# Designing a minibinder against Terasakiella purine-nucleoside phosphorylase

The surface covered by this 70-residue minibinder on purine-nucleoside phosphorylase from Terasakiella combined a helix face with neighboring loops, a short helical turn and a little strand.

Target sequence: MEKILISACLFGEKVRYDGGDTLIDDPIMAQWKKEDRFIVLCPEVAGGLPVPRKPCERDLETGQVISQDGEDFTDAFHQGASIALNLAKKHNIRHALLKERSPSCGVNLIYDGTFTSNKIKGLGITAKLLKENGINIYSEFDLDQLKTDLHEK

Starting binder: SILDFVRKNSPEEVAKLIRKLAKNQVDLSKKTIFEIFKIIKERGFEGSPYYKTFKYMLLYLYFLFYDDSQ

Backbone model:
């Protein structure tokens, strides 16, 4: 069975900055879980960040990832991304299901670093690294496309 | 020693150590990984903001070297 790398919050783990999750509510999730397809990771937590934590946004001019209170977590985000890529390589993963708008996992949209809820086109740190290494990336809003690319109906 | 550090230091300091071990892909023995988890539990770190951090980083090291798919 082909493995899928998944953001831990989409799998139902309480690892978001506020301690919440964003569990996907779709029957295919139960099927893929039963088939043992998921490799689960929260790149921010794997990079060393606690739960709960201050929210972070990318500063696109500097390339930094900054918390709401000004602390720099850029290296932690890159370490989490590297861990995700290493797991993807170890498990021959070609598809990653990532949390949209996350500064680590955003697939189409990220926040712009102003902490004003303003969204822009862009990739999270982990999403960018995986895509650059030939891994197909999908958000929770692209689940039907992921099903199609895995030849699932 | 790694175990002595885990016994004596704050959850944040332990997380920084484990983050460094994970970054450098240090091949800890299965026994050492288990003993770190045991000490974390004995010290009551389940309530720490870093508990899931320990879990993910230590499980990553375990998967990297010892996942036999059994």
């Amino acid at each position: 069975m082909e493995k899928i790398l998944i953001s831990a919050c989409l799998f139902g783990e309480k690892v978001r900055y506020d301690g919440g999750d964003t569990l996907i509510d779709d029957p295919i999730m139960a099927q893929w879980k039963k088939e043992d397809r998921f490799i689960v990771l929260c790149p921010e937590v794997a990079g060393g960040l606690p739960v709960p934590r201050k929210p972070c946004e990318r500063d696109l001019e500097t390339g930094q990832v900054i918390s709401q209170d000004g602390e720099d977590f850029t290296d932690a985000f890159h370490q989490g991304a590297s861990i995700a890529l290493n797991l993807a390589k170890k498990h021959n993963i070609r598809h990653a299901l990532l949390k949209e708008r996350s500064p680590s996992c955003g697939v189409n949209l990220i926040y712009d670093g102003t902490f004003t809820s303003n969204k822009i086109k862009g990739l999270g740190i982990t999403a960018k690294l995986l895509k650059e290494n030939g891994i197909n990336i999908y958000s929770e809003f692209d689940l039907d496309q992921l099903k199609t690319d895995l030849h699932e109906k | 020693s790694i175990l002595d550090f885990v016994r004596k230091n704050s959850p944040e300091e332990v997380a920084k150590l484990i983050r460094k071990l994970a970054k450098n892909q240090v091949d800890l023995s299965k026994k050492t990984i288990f003993e770190i988890f045991k000490i974390i539990k004995e010290r009551g770190f389940e309530g720490s903001p870093y508990y899931k951090t320990f879990k993910y980083m230590l499980l990553y090291l375990y998967f990297l070297f010892y996942d036999d798919s059994q």

All structures and binding outcomes here were computational estimates, and none was measured. Each mutant was made from the best design up to that point, called the parent.

## The binder's fourth helix

The starting design had no reliably modelled position on the target, so its residues had no assignable contacts. The first substitution, T53I, replaced a small hydroxyl-bearing side chain in the fourth helix with a hydrocarbon. In this mutant, predicted recognition of the target was poorer than in the parent. Its placement was also uncertain, leaving no structural explanation.

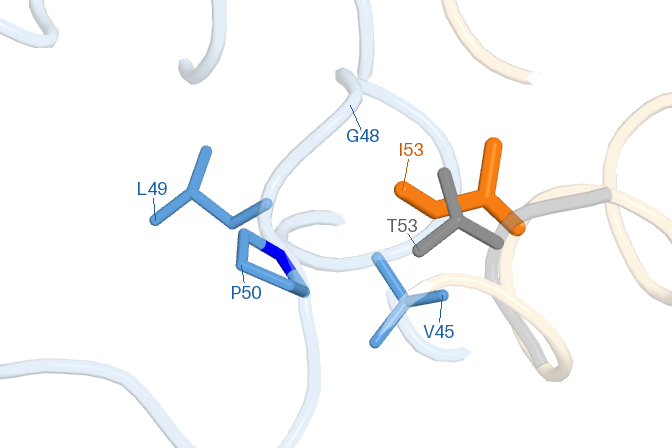
T53I, with the old side chain in gray, the new one in orange, and target Val45, Gly48, Leu49 and Pro50 in blue. Throughout, dashed lines are the polar contacts of just the one model drawn; the text follows the consensus of the predictions, so the two can differ.

Y56I exchanged an aromatic ring one turn along for a branched side chain. As a result, predicted affinity decreased. Again there was no dependable pose to interpret.

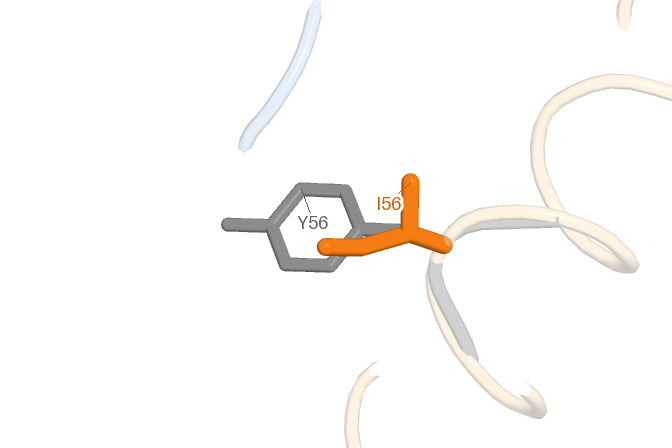
Y56I, with the old binder laid onto the new pose and no target residue close enough to draw.

Y50F removed a hydroxyl at the start of the same helix. With it in place, the binder was predicted to underperform the parent. The complex remained unresolved, as did the reason.

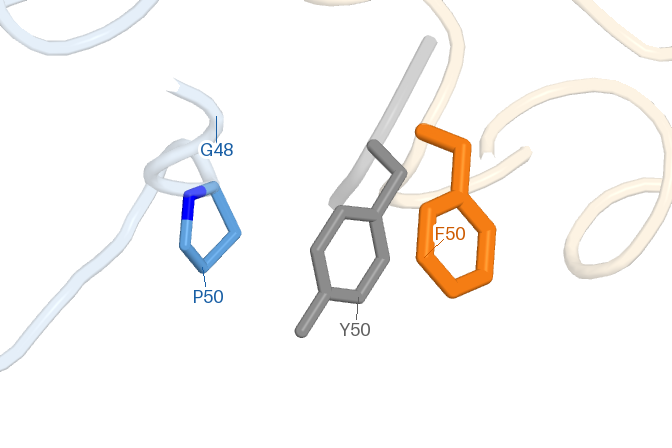
Y50F beside target Gly48 and Pro50.

M57L replaced a flexible methionine in this helix with a shorter, branched leucine. Modelled recognition improved, and this mutant became the parent. The binder now had a defined pose, with Leu57 against target Ala46. Leucine may have fitted this small hydrophobic spot well enough to seat the helix.

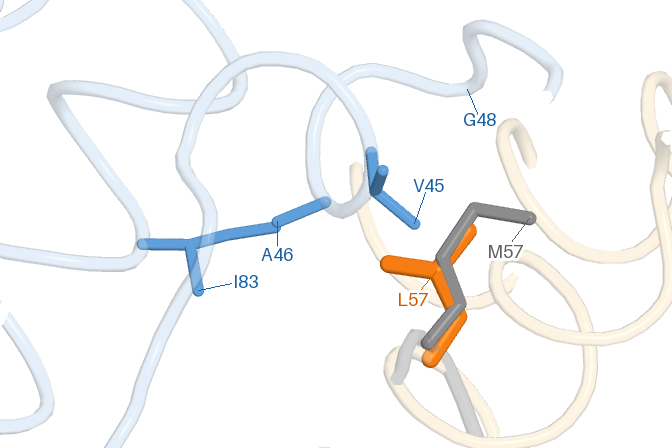
M57L near target Val45, Ala46, Gly48 and Ile83.

## The second helix and target Gln79

R19E+Y50F changed two contact residues. Binder Arg19, in the second helix, had hydrogen-bonded to target Gln79 and the backbone of Gly47 and Asp75 while resting against Ala76; binder Tyr50 had lain against target Pro50. Predicted affinity fell sharply, and the defined pose disappeared. Glutamate cannot donate arginine's hydrogen bonds and might have been repelled by Asp75, but Y50F had already fared poorly alone, so either could have been responsible.

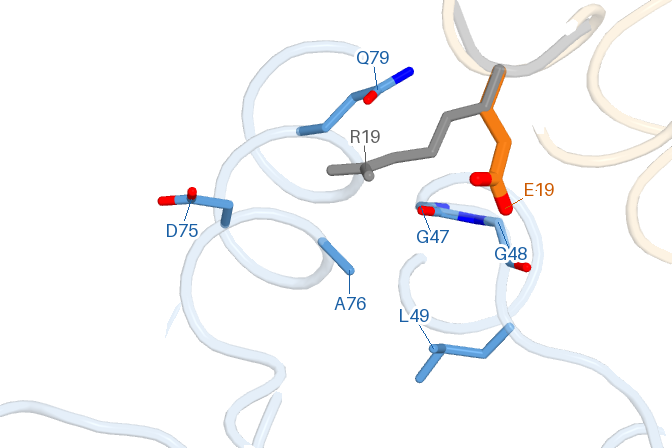
R19E, laid onto the earlier design's pose, near target Gly47, Asp75, Ala76 and Gln79.

R19F alone put an aromatic ring in place of that hydrogen-bonding arginine. The binder was predicted to underperform the parent and could no longer be placed reliably. A bulky nonpolar ring probably suited this polar patch poorly.

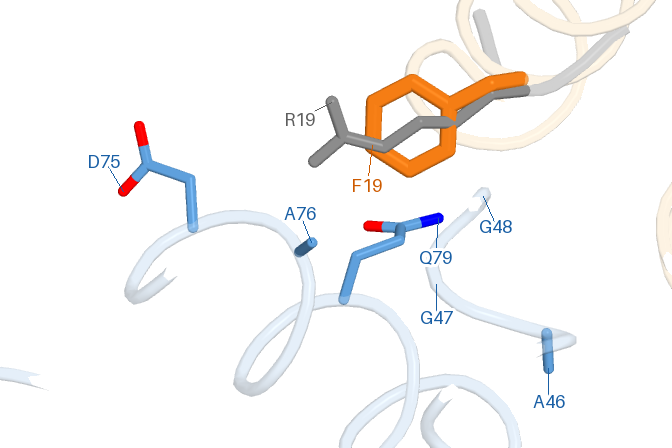
R19F near target Gly47, Asp75, Ala76 and Gln79.

R19G+Q70Y removed the arginine side chain and changed the binder's terminal glutamine, whose backbone had hydrogen-bonded to target Lys3. Predicted recognition was about equal to that of the parent, which was kept. Gly19 only grazed target Gln79 and Ile83, while Tyr70 met target Ile39. Binder Pro49, Lys52 and Thr53 gained contacts with target Pro50, Lys14 and Val45, respectively, although Lys52 left Val15. These gains may have offset the missing arginine, or glycine may simply have been less disruptive than a mismatched side chain.

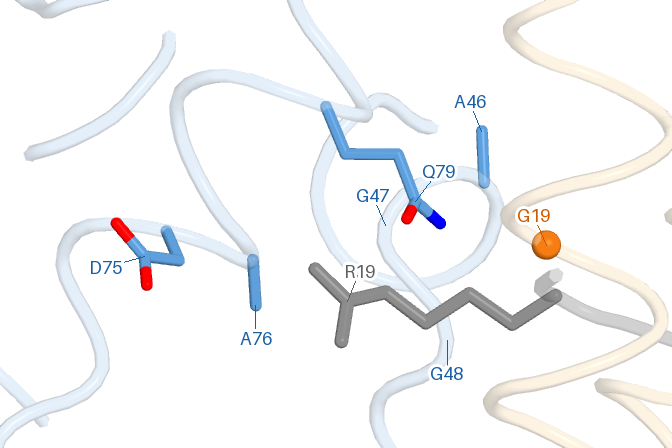
R19G near target Gly47, Asp75, Ala76 and Gln79.

## The patch around target Val45 and its borders

L57F enlarged the binder residue resting on target Ala46. As a result, computed affinity dropped steeply, and no trustworthy pose remained. Since leucine had also beaten methionine, shape and size seemed to matter more here than hydrophobicity alone.

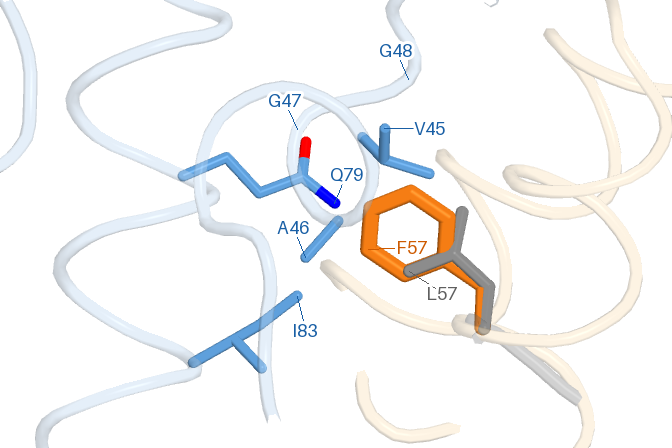
L57F, laid onto the earlier design's pose, near target Val45, Ala46, Gln79 and Ile83.

Y56L replaced a binder tyrosine that had hydrogen-bonded to target Glu13 and covered Leu41, Cys42, Val45 and Ala46. With leucine in place, the binder fell far below the parent in the predictions. Its position became uncertain, plausibly because leucine supplied neither the ring's reach nor its hydroxyl.

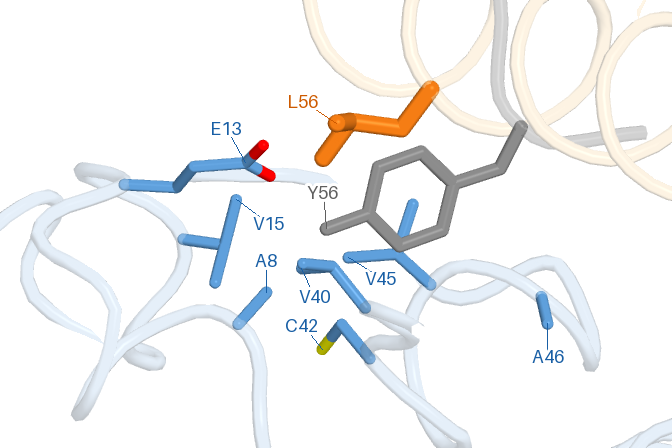
Y56L near target Glu13, Cys42, Val45 and Ala46.

P49F altered the loop just before the fourth helix, where binder Pro49 had made a backbone-to-backbone hydrogen bond with target Val51. Predicted recognition was much poorer, with no settled pose. Proline's rigidity may have held the backbone in position for that bond.

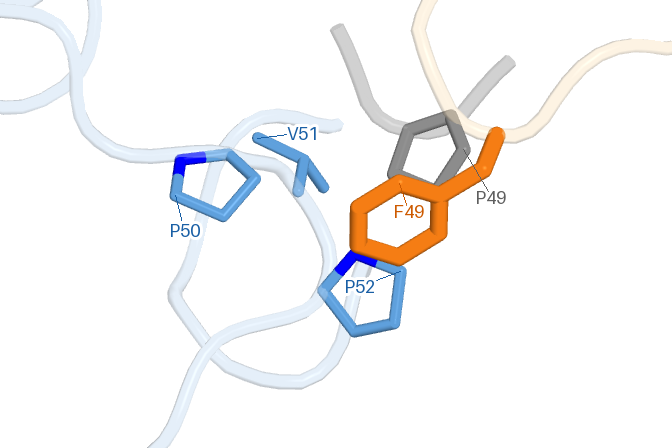
P49F beside target Pro50, Val51 and Pro52.

Q25N+P49Y+Y60F+L64V changed that proline along with other interface residues. Binder Tyr60 had leaned on target Ile83 and Leu87 and hydrogen-bonded to Asn86, while binder Gln25 and Leu64 had only brushed target Asn86 and Lys90, respectively. Expected affinity decreased greatly, and the pose was lost. Removing the proline could have sufficed, given P49F, but the cost of losing the Tyr60 hydroxyl was not isolated.

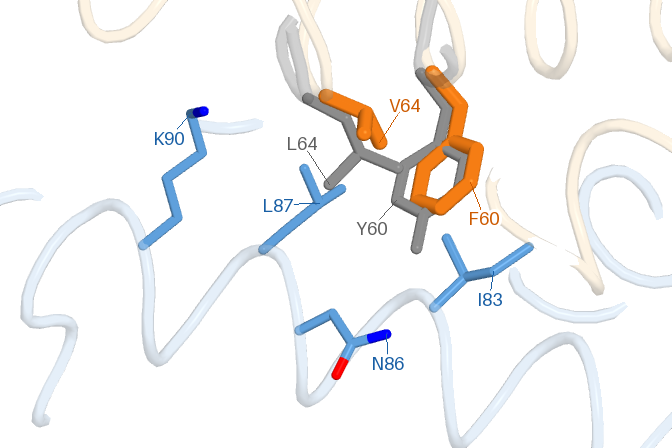
Y60F+L64V, laid onto the earlier design's pose, near target Ile83, Asn86, Leu87 and Lys90.

K52M replaced a fourth-helix lysine lying against target Val15. With it in place, the binder was predicted to outperform the parent by a wide margin, and it was carried forward. Met52 kept the Val15 contact, and binder Tyr60 gained packing against target Asn86. Methionine probably offered similar reach without holding a charge against a nonpolar side chain.

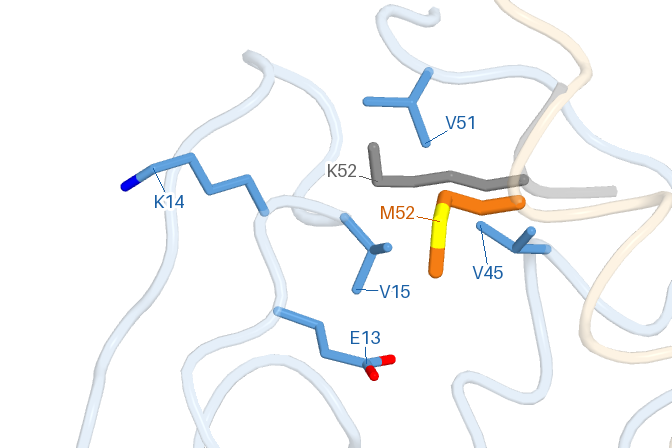
K52M near target Glu13, Lys14, Val15 and Val45.

T53I was tried again on this parent, where binder Thr53 had hydrogen-bonded to the backbone of target Val45 and Leu49 and touched Gly48. Modelled recognition was poorer. Ile53 contacted the same residues without the hydrogen bonds, and binder Tyr56 lost its contact with target Cys42. Nonpolar packing apparently did not compensate for depriving backbone groups of their partner.

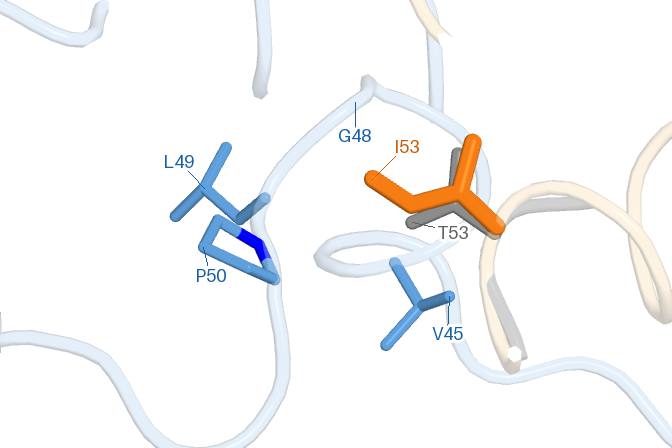
T53I against target Val45, Gly48, Leu49 and Pro50.

Y56Q replaced the tyrosine bonded to target Glu13, whose ring in this parent spanned Val15, Leu41, Cys42, Val45 and Ala46. Predicted affinity decreased sharply. Gln56 still bonded to Glu13 and added a bond to the Cys42 backbone, but its packing shrank to Cys42 and Val45. This suggested that hydrogen bonds could not stand in for hydrophobic coverage here.

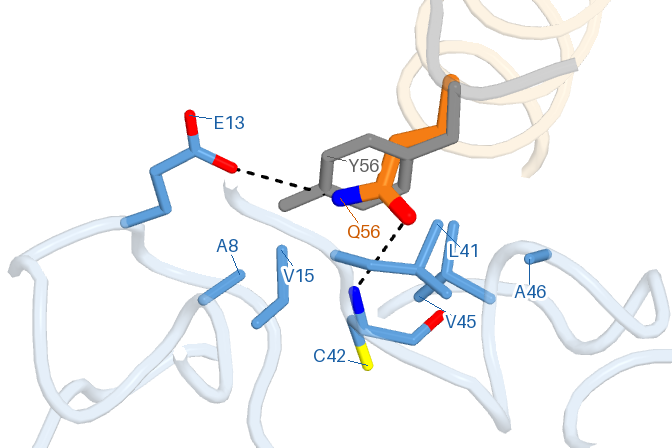
Y56Q among target Glu13, Val15, Leu41, Cys42 and Val45.

## The central patch and the edge at target Lys90

Y56I+F63D changed the same tyrosine together with binder Phe63, farther along the helix, which had only skimmed target Leu87, Lys90 and His91. The mutant outperformed the parent in the predictions and replaced it. Ile56 touched just target Val45 and Ala46, but Asp63 lay against Leu87 and His91, hydrogen-bonded to His91, and engaged Lys90 through a salt bridge and a backbone hydrogen bond. Binder Arg19 also gained contact with target Gly48, while Thr53 lost its bond to Val45. The charge match at the edge may have outweighed reduced central coverage, although F63D was never tested alone.

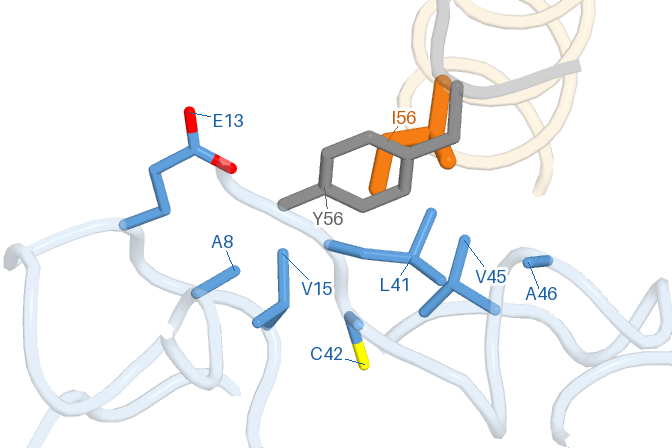
Y56I near target Glu13, Cys42, Val45 and Ala46.

F34K+M52Y+I56Y+F65H came next. Binder Met52 had touched target Val15, and Ile56 had touched Val45 and Ala46; neither Phe34, in the third helix, nor Phe65, in the fourth, had made lasting target contact. Predicted recognition improved, making this the parent. Tyr52 stayed on Val15, Tyr56 regained its Glu13 bond and broad packing, His65 grazed target Lys90, and Lys34 had no steady partner.

Binder Lys55 and Asp67 formed salt bridges with target Glu13 and Lys90, respectively, and Thr53 recovered its Val45 bond. Meanwhile, Asp63 lost its salt bridge, and Arg19 and Thr53 lost contact with target Gly48. Restoring Tyr56 plausibly helped, but the substitutions' contributions could not be separated.

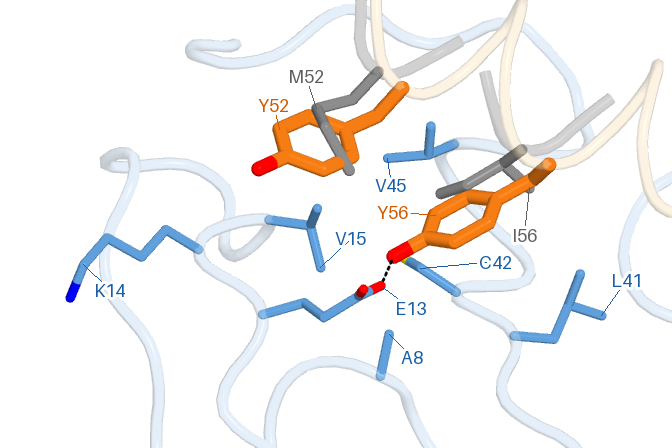
I56Y+M52Y near target Glu13, Val15, Leu41, Cys42 and Val45.

Y56W+D63Q enlarged that restored ring and neutralized binder Asp63, which had contacted target Leu87, Lys90 and His91. As a result, predicted affinity fell greatly, and the binder had no reliable placement. Tryptophan may have been too bulky, and glutamine may have suited the basic edge less well; neither effect was isolated.

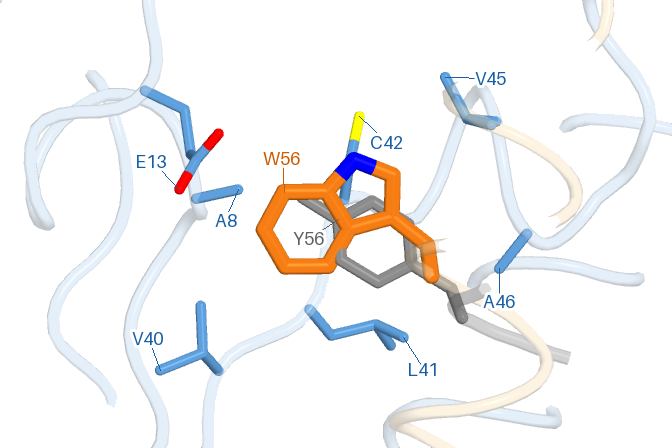
Y56W near target Glu13, Leu41, Cys42, Val45 and Ala46.

## The interface as a whole

The best design was the F34K+M52Y+I56Y+F65H mutant, which differed from the start by F34K+K52Y+M57L+F63D+F65H. It was predicted to bind far better than the starting design, with a confidently modelled interface.

Final binder: SILDFVRKNSPEEVAKLIRKLAKNQVDLSKKTIKEIFKIIKERGFEGSPYYYTFKYLLLYLYDLHYDDSQ

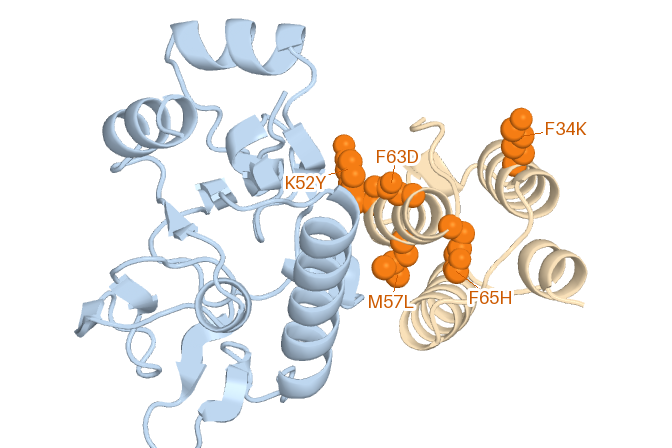
The final complex, with the target in pale blue, the binder in pale orange and side chains that differ from the start as orange spheres.

The predictions favored an interface carried mainly by the binder's fourth helix: a compact leucine at 57 against target Ala46, an uncharged methionine or tyrosine at 52 against Val15, and a threonine at 53 bonding to the target backbone. At 56 they favored tyrosine, which combined hydrophobic coverage with a bond to target Glu13; isoleucine advanced only alongside F63D.

Around that center, the favored designs kept binder Pro49, Tyr50, Tyr60 and Arg19, although glycine at 19 was tolerated with Q70Y, and the best placed aspartates at 63 and 67 near target Lys90 and His91. The predictions argued against phenylalanine at binder positions 19, 49, 50 or 57, isoleucine at 53, and leucine or glutamine at 56.